# Remodelling a minibinder against prefoldin subunit 6

The binder covered a stretch of rosid prefoldin subunit 6 where two helices, studded with charged and hydrophobic side chains, adjoin an exposed β-strand edge.

Target sequence: MSSSTVRDLQRDLENKANDLGKIQKDIGKNHQLRKKYTIQLGENELVLKELDLLEEDANVYKLIGPVLVKQDLAEANANVRKRIEYISAELKRLDAILQDMEEKQNNKRETIMKLQQRLQTIQAGKAKA

Starting minibinder, 73 residues: DEEEEEELEEEERRERAILARIAARVVRFAEANGLSATAFVYADDDADDGSGSGMTSFNVIIIIRPRNSRRRR

This is the structural model for those sequences.
């Protein structure tokens, strides 16, 4: 009867709430990753800016283990540009993923709200009777 | 999971701090010898040297040039 229906709706609401929690956790993880790549992008862009300003009398070194290893300037420039391209593509991918997740979050919130309203309606009907 | 992420972030901060200290000494040495130097310590996930755990690696790039070298136009 209506108590079986209420129990079914309460179980469904609990499951939807758990799903929402998982979505929210995943959104948080992707925001942290996006923040990390945003910082890395800025750092690589700063390095590229400095490399683009160098004259032929400058030397670029990379620390590899305990040793400074001289880098070919054109190769160093190309490597940084490749890194910027990669990070930019990853940020674009993360923005799309986050947009999708936020849409799913909103849809789940709407579903939960509708289930809560149905429970209130059923329980209010029982009180009138 | 969050505690594990915080531990990784602290390890990354320690590694960056060590590398920054090394870079600063190289810059100081270059400047003591009449050169100009600029150092960058930045994250580089290209160093996928079998760590595979998602831990960030760091690059250290040091630019050394003659004092009063032309940099800008």
């Amino acid at each position: 009867m209506s108590s079986s229906t209420v129990r079914d709706l309460q179980r469904d609401l609990e499951n939807k709430a758990n799903d929402l929690g998982k979505i929210q956790k995943d959104i948080g993880k992707n925001h942290q990753l996006r923040k990390k790549y945003t910082i890395q992008l800025g750092e690589n862009e700063l390095v590229l800016k400095e490399l683009d300003l160098l004259e032929e009398d400058a030397n670029v070194y990379k620390l590899i283990g305990p040793v400074l290893v001289k880098q070919d300037l054109a190769e160093a420039n190309a490597n940084v540009r490749k890194r910027i391209e990669y990070i930019s593509a990853e940020l674009k991918r993360l923005d799309a993923i986050l947009q999708d997740m936020e849409e799913k979050q909103n849809n789940k919130r709407e579903t939960i709200m509708k289930l809560q309203q149905r429970l209130q309606t059923i329980q209010a009907g029982k009180a009138k009777a | 999971d969050e505690e594990e992420e915080e531990e990784l972030e602290e390890e990354e901060r320690r590694e960056r701090a060590i590398l920054a200290r090394i870079a600063a000494r190289v810059v100081r040495f270059a400047e003591a010898n009449g050169l100009s130097a600029t150092a960058f310590v930045y994250a580089d996930d290209d160093a996928d040297d079998g760590s595979g755990s998602g831990m960030t690696s760091f690059n250290v790039i040091i630019i050394i040039r003659p004092r009063n070298s032309r940099r800008r136009r």

The binder's first strand lay across the target helices, setting Phe40 and Tyr42 around target Val47. Its second strand paired, backbone to backbone, with target Asn59, Tyr61 and Leu63, while Arg16 on its helix formed a salt bridge with target Glu43.

Each mutant was built on the current lead, the best design up to that point, and compared with it. All structures and effects were computed, and none was confirmed by experiment.

## Phe40Leu and Tyr42His

Introducing Phe40Leu and Tyr42His decreased the binder's predicted affinity. Both first-strand positions kept their neighbours, Leu40 against target Leu46, Val47 and Glu50, and His42 against target Glu43, Asn44 and Val47. The smaller side chains may have covered this partly hydrophobic patch less fully. The starting design remained the current lead.

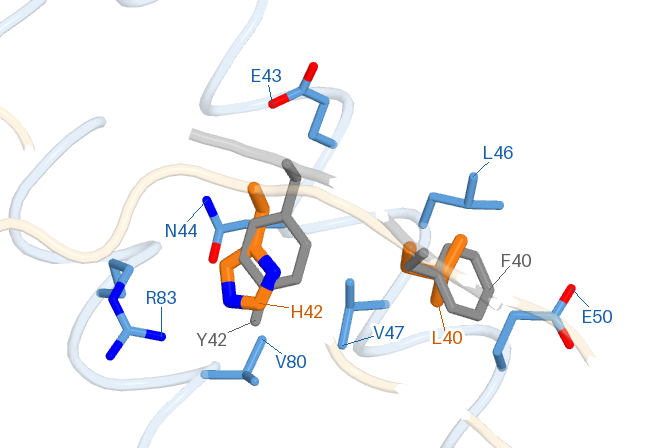
Phe40Leu and Tyr42His near target Glu43, Val47 and Glu50, with old side chains gray, new ones orange and target residues blue. Throughout, dashed lines are the polar contacts of just the one model drawn; the text follows the consensus of the predictions, so the two can differ.

## Asp44Met and Asp45Pro

The mutant with Asp44Met and Asp45Pro was predicted to be affinity-enhancing. In the first strand, Met44 packed against target Arg83, which the aspartate had only grazed. Pro45 traded a hydrogen bond to target Gln40 for packing against target Tyr37, Tyr86 and Ile87, and binder Glu12 and Gly54 both engaged target Lys36. Nonpolar side chains probably suited this aromatic and aliphatic surface better than two carboxylates. Both replacements were carried forward.

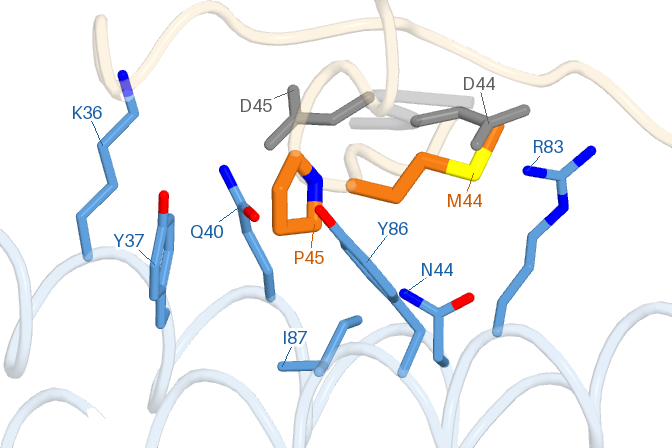
Asp44Met and Asp45Pro near target Tyr37, Gln40, Arg83, Tyr86 and Ile87.

## Met44Tyr, Thr56Asp and Ile63Asp

Met44Tyr, Thr56Asp and Ile63Asp amounted to a large downgrade in predicted binding. Tyr44 still rested on target Arg83, and second-strand Asp56 turned a hydrogen bond with target Lys36 into a salt bridge, although binder Glu12 lost its own. Asp63 put a charge against target Leu54, plausibly a costly substitute for isoleucine, and binder Arg65 and Pro66 lost their packing on the adjoining target loop.

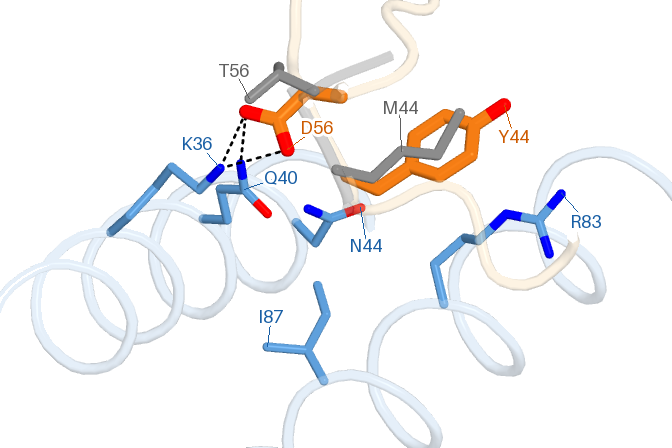
Met44Tyr and Thr56Asp near target Lys36, Gln40 and Arg83.

## Met44Tyr and Gly54Trp

According to the structural model, Met44Tyr with Gly54Trp left binding essentially unaffected. Tyr44 kept the contact with target Arg83, while Trp54, in a binder loop, exchanged a backbone hydrogen bond to target Lys36 for packing on target Tyr37, Tyr86 and Glu90. Neither was kept, but the tolerance of Tyr44 here suggested that the aspartates had caused the previous loss.

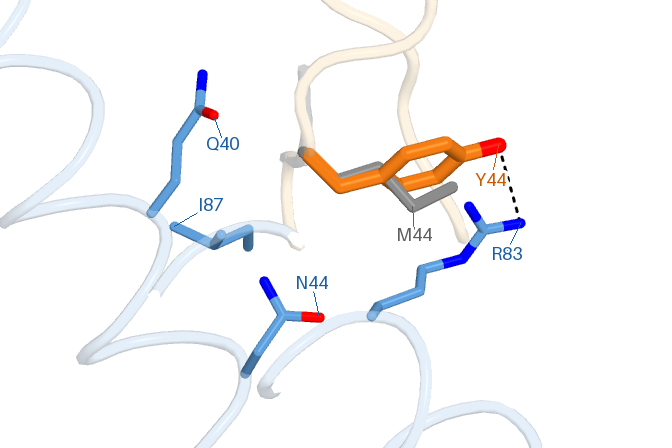
Met44Tyr near target Gln40, Asn44, Arg83 and Ile87.

## Tyr42Phe, Asn59Ser and Ile62Val

Introducing Tyr42Phe, Asn59Ser and Ile62Val increased predicted affinity. Phe42 kept the tyrosine's contacts and added target Arg83. On the second strand, Ser59 hydrogen-bonded to that same arginine, which the asparagine had scarcely reached, and Val62 preserved the backbone pairing with target Tyr61. Binder Met44 also gained target Tyr86. Closer engagement of the arginine was a plausible explanation, though no replacement was tested alone. All three entered the current lead.

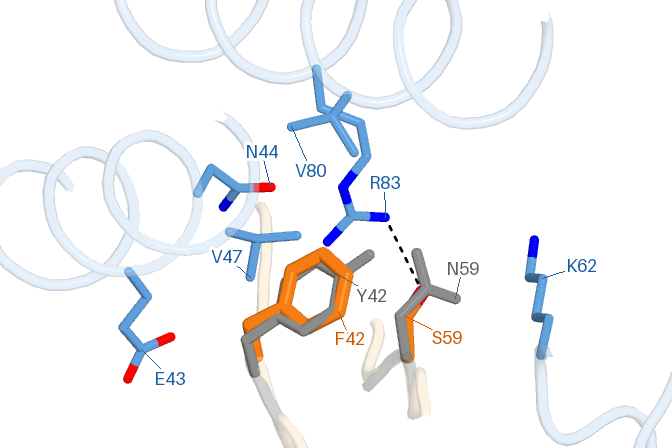
Tyr42Phe and Asn59Ser near target Val47, Lys62 and Arg83.

## Arg16Asn and Val41Tyr

The Arg16Asn and Val41Tyr mutant was modelled as strongly affinity-lowering. Short, neutral Asn16 lost the salt bridge to target Glu43, while first-strand Tyr41, like the valine, only brushed that glutamate. The links from binder Ser59 to target Arg83 and binder Arg71 to target Glu50 also disappeared. Lost charge pairing seemed the likeliest cause.

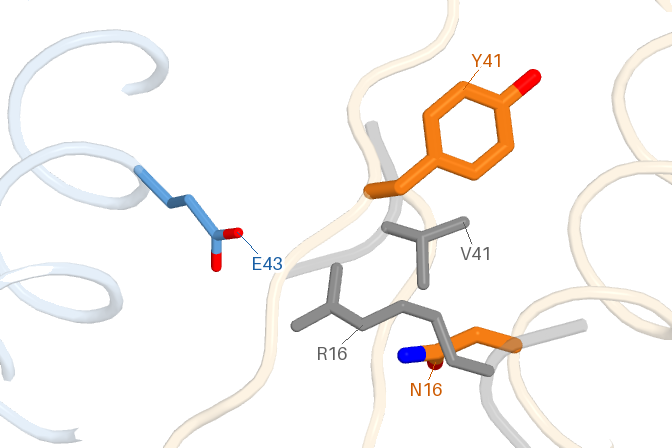
Arg16Asn and Val41Tyr near target Glu43.

## Ser57Val and Arg65Ala

Ser57Val with Arg65Ala was neutral for predicted binding. On the second strand, Val57 gave up only a glancing contact with target Arg83, and Ala65 still packed against target Ala58, suggesting that the long arginine side chain added little. The current lead stayed as it was.

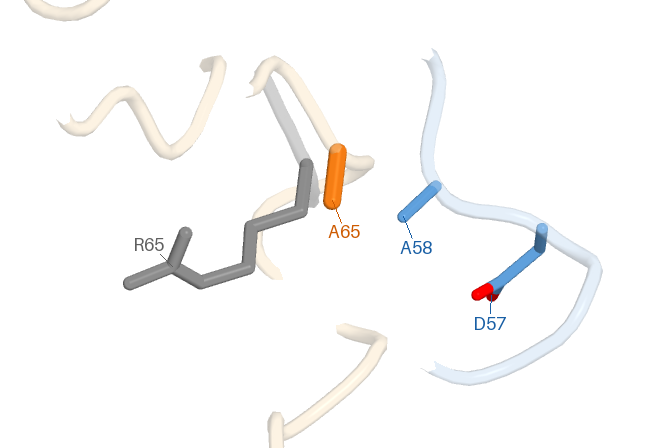
Arg65Ala near target Asp57 and Ala58.

## Ile18Arg, Ser51Phe and Ser57Val

In the model, Ile18Arg, Ser51Phe and Ser57Val left binding about the same. These positions, in the binder's helix, a loop and the second strand respectively, had no firm hold on the target before or after, which probably explained the indifference. None was retained.

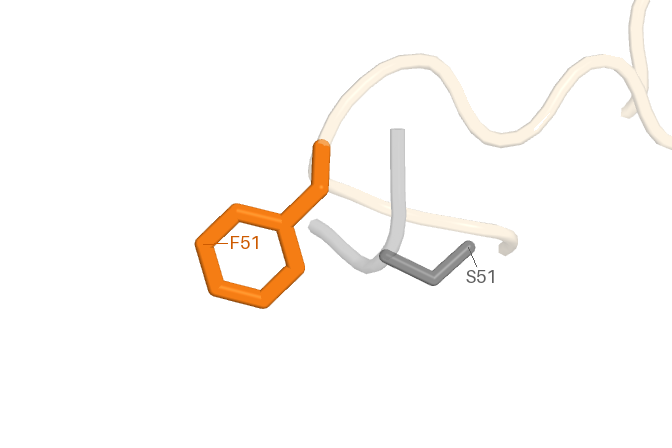
Ser51Phe, with no target residue close enough to be drawn.

## Thr38Arg and Ala43Gly

Introducing Thr38Arg and Ala43Gly left predicted affinity essentially unchanged. Arg38 reached from a previously unengaged first-strand position to form a salt bridge with target Glu50. Gly43 lost the alanine's packing on target Gln40 but kept its backbone hydrogen bonds to target Glu43 and Asn44. Gain and loss may have cancelled, and the pair was not adopted.

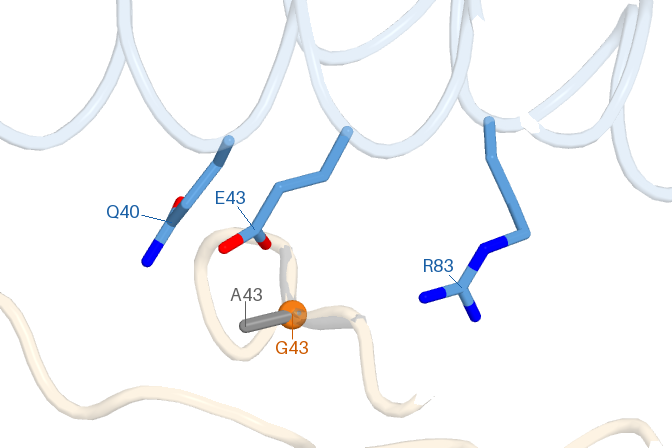
Ala43Gly near target Gln40, Glu43 and Arg83.

## Ile61Thr and Arg65Ala

The mutant carrying Ile61Thr and Arg65Ala was predicted to bind far more weakly. Ala65 again met target Ala58 and had been tolerated earlier, so suspicion fell on second-strand Thr61. The isoleucine had made only light contact with target Val47, Val60 and Tyr61, and threonine lost the first of these, hardly enough to explain the drop. Binder Phe40 and Met44 also lost packing, so Ile61 may have braced the first strand.

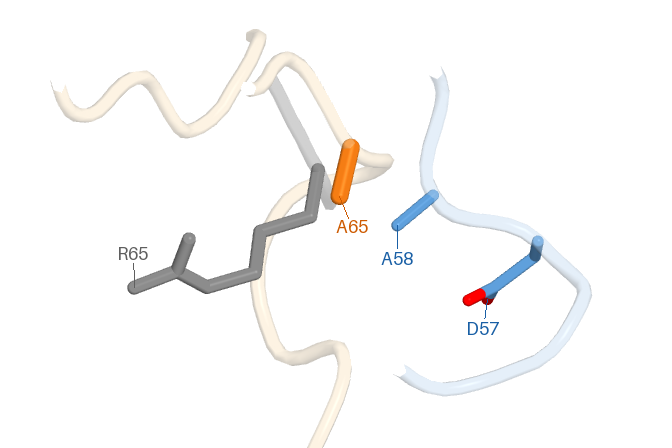
Arg65Ala beside target Asp57 and Ala58.

## Arg16Asn, Ala43Tyr and Pro45Ile

Arg16Asn, Ala43Tyr and Pro45Ile were a severe downgrade to modelled binding. The salt bridge to target Glu43 vanished again, Tyr43 lost the backbone hydrogen bonds to target Glu43 and Asn44, and Ile45 left the proline's site on target Tyr37, Tyr86 and Ile87. The bulkier residues may have kept the first strand from seating.

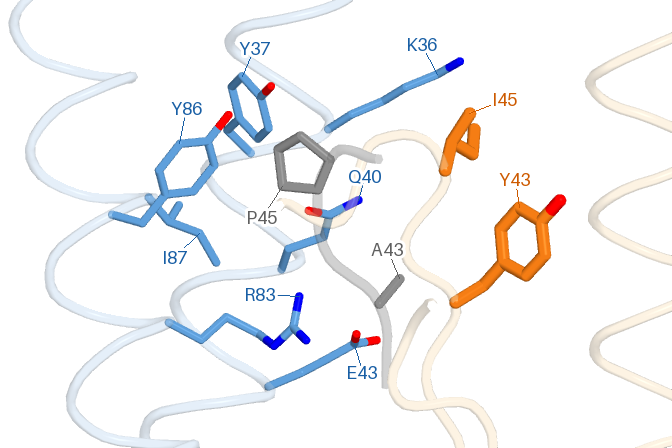
Ala43Tyr and Pro45Ile near target Tyr37, Gln40, Glu43 and Tyr86.

## Ser59Pro and Val60Ile

According to the structural model, Ser59Pro with Val60Ile greatly decreased binding. Previously, binder Ser59 had bonded to target Arg83 and binder Val60 had paired with target Leu63. The mutant could not be placed reliably, so its contacts were unknown. Proline lacks an amide hydrogen and may have distorted the pairing strand.

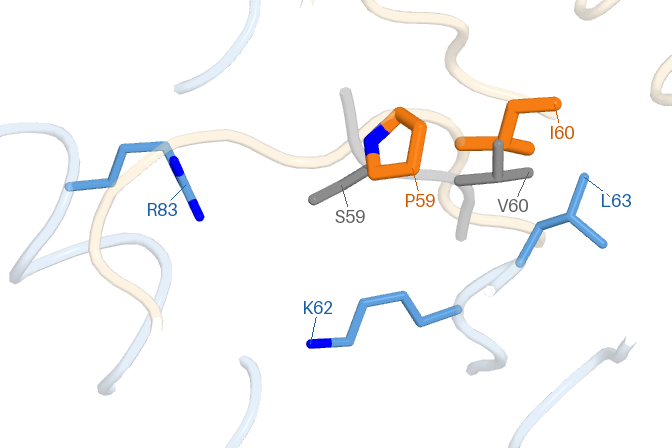
Ser59Pro and Val60Ile with target Lys62, Leu63 and Arg83.

## Phe42Leu and Arg65Phe

Introducing Phe42Leu and Arg65Phe lowered predicted affinity. Leu42 kept target Glu43, Asn44 and Val47 but no longer reached target Arg83, which also lost its hydrogen bond with binder Ser59. Phe65 added packing on target Leu54, apparently without compensating. As with histidine earlier, position 42 seemed to miss its six-membered ring.

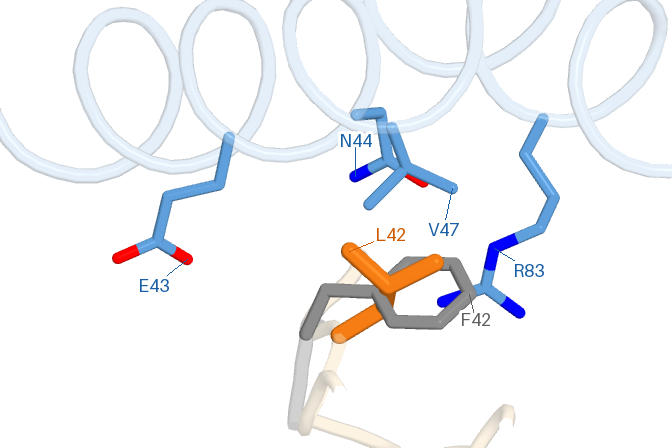
Phe42Leu near target Glu43, Asn44, Val47 and Arg83.

## Met44Ala and Ser51Pro

The Met44Ala and Ser51Pro mutant was computed to be affinity-preserving. Ala44 retained target Ile87 but released target Arg83 and Tyr86. Meanwhile Pro51 brought a free loop position against target Arg93, and the backbone of binder Ser57 bonded to target Arg83. Either these gains compensated or the methionine mattered little. The current lead was retained.

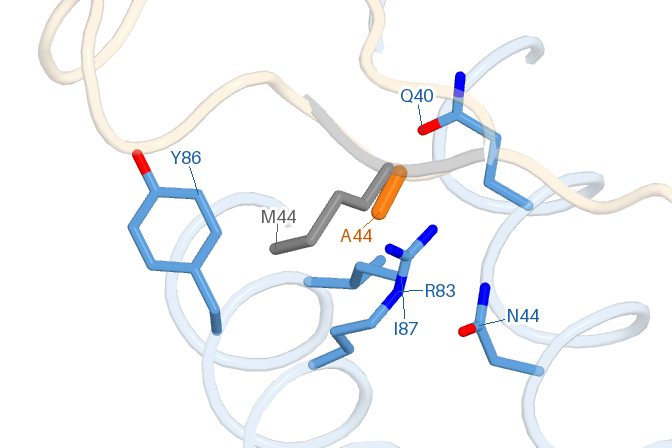
Met44Ala near target Arg83, Tyr86 and Ile87.

## Pro45Gly, Val62Ile and Arg72Asn

Pro45Gly, Val62Ile and Arg72Asn made for a large downgrade in expected binding. Gly45 had no side chain to offer target Tyr37, Tyr86 and Ile87, and neighbouring Met44 lost packing too. In the binder's tail, Asn72 lost the arginine's contacts with target Leu53 and Glu55. Ile62 kept the backbone pairing with target Tyr61, making it the least likely culprit.

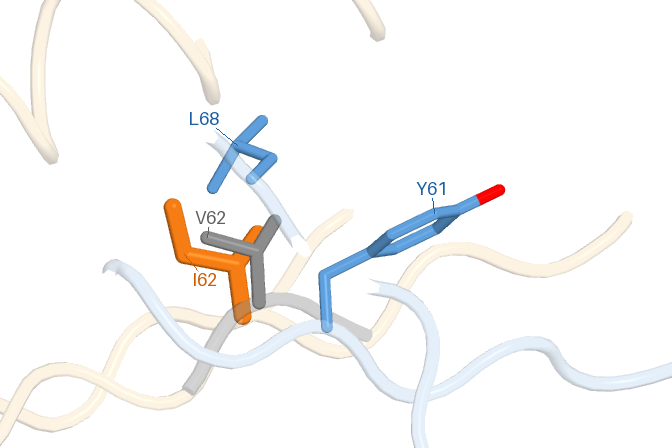
Val62Ile near target Tyr61 and Leu68.

## Ala43Gln and Ser69His

In the model, Ala43Gln with Ser69His decreased binding. Gln43 kept the alanine's contacts, and His69, in the tail, kept the hydrogen bond to target Asp57 while adding packing on target Glu55. These local contacts did not explain the decline. Binder Met44 did lose target Tyr86 and Ile87, perhaps because its larger neighbour shifted the strand.

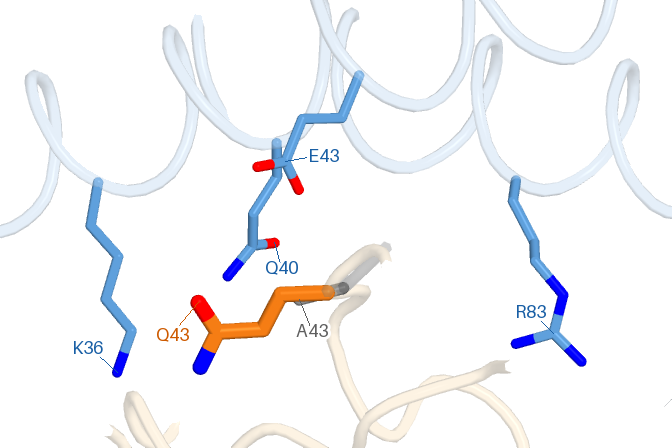
Ala43Gln near target Lys36, Gln40, Glu43 and Arg83.

## Glu5Asp, Arg70Lys and Arg71Lys

Introducing Glu5Asp, Arg70Lys and Arg71Lys left predicted affinity about where it was. Asp5, in the helix, lost a salt bridge to target Lys29, and Lys71, in the tail, lost one to target Glu50. Position 70 still only skimmed target Glu55. These peripheral ion pairs seemed dispensable, as solvent-exposed ones often are. The replacements were not kept.

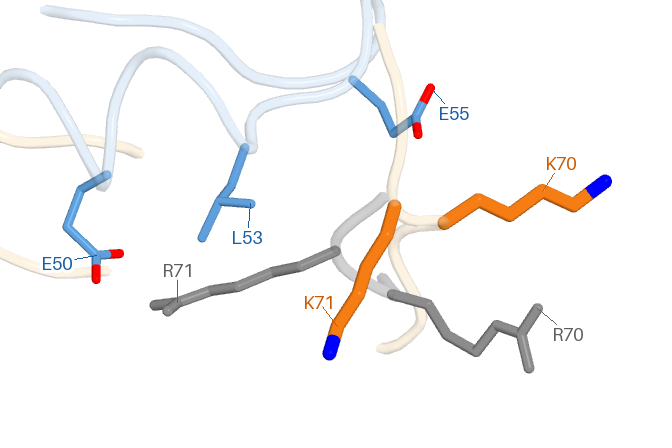
Arg70Lys and Arg71Lys near target Glu50, Leu53 and Glu55.

## Thr56Ile, Ser59Gln and Arg70Glu

The mutant with Thr56Ile, Ser59Gln and Arg70Glu was predicted to be strongly affinity-lowering. Ile56, lacking a hydroxyl, lost the hydrogen bond to target Lys36, and binder Gly54 lost its own. Gln59 still bonded to target Arg83 and also packed on target Lys62, while Glu70 gave up only a marginal contact with target Glu55. Binder Met44 again left target Tyr86 and Ile87, suggesting a wider disturbance that could not be assigned to one replacement.

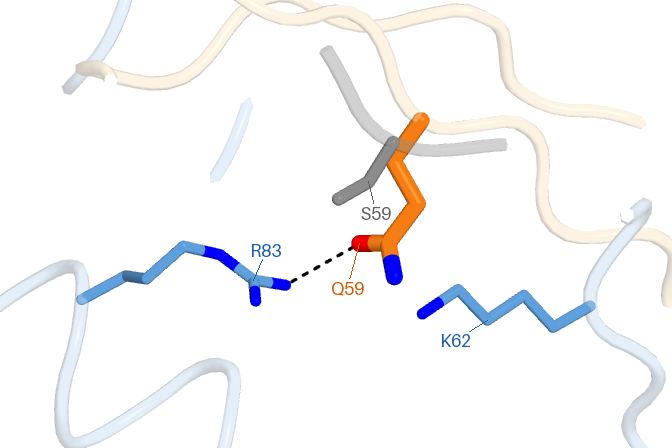
Ser59Gln near target Lys62 and Arg83.

## The final design and what the target wants

The best design carried Tyr42Phe, Asp44Met, Asp45Pro, Asn59Ser and Ile62Val, and was predicted to bind far better than the start, with a confidently modelled interface.

Final sequence: DEEEEEELEEEERRERAILARIAARVVRFAEANGLSATAFVFAMPDADDGSGSGMTSFSVIVIIRPRNSRRRR

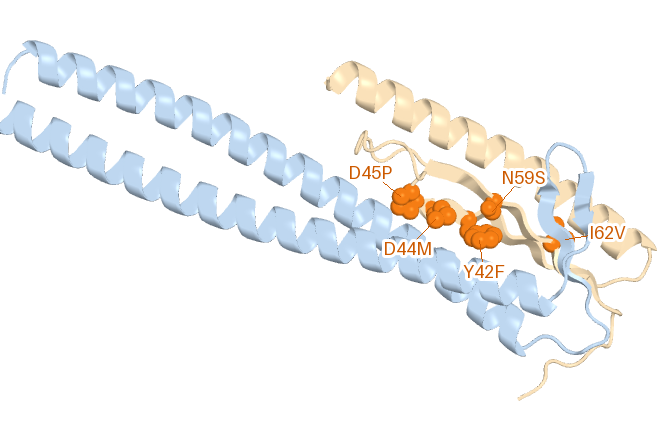
The final complex, with the target pale blue, the binder pale orange and side chains that differ from the start as orange spheres.

Because replacements came in groups, the preferences of single positions remained inferences. On the binder's first strand, the predictions favored a largely nonpolar face: phenylalanines at 40 and 42 around target Val47, a small residue at 43, and proline at 45 against target Tyr37, Tyr86 and Ile87. Position 44 accepted methionine, tyrosine or alanine. On the second strand they favored intact backbone pairing through 60, 62 and 64, hydrophobic residues at 61 and 63, and small hydroxyl side chains at 56 and 59 for target Lys36 and Arg83. On the helix they favored Arg16 opposite target Glu43.

The predictions argued against bulk at binder position 43, proline at 59, polarity at 61, a carboxylate at 63, and removal of Pro45 or Arg16. They were largely indifferent to the outlying salt bridges and to extra contacts from the loop between the strands.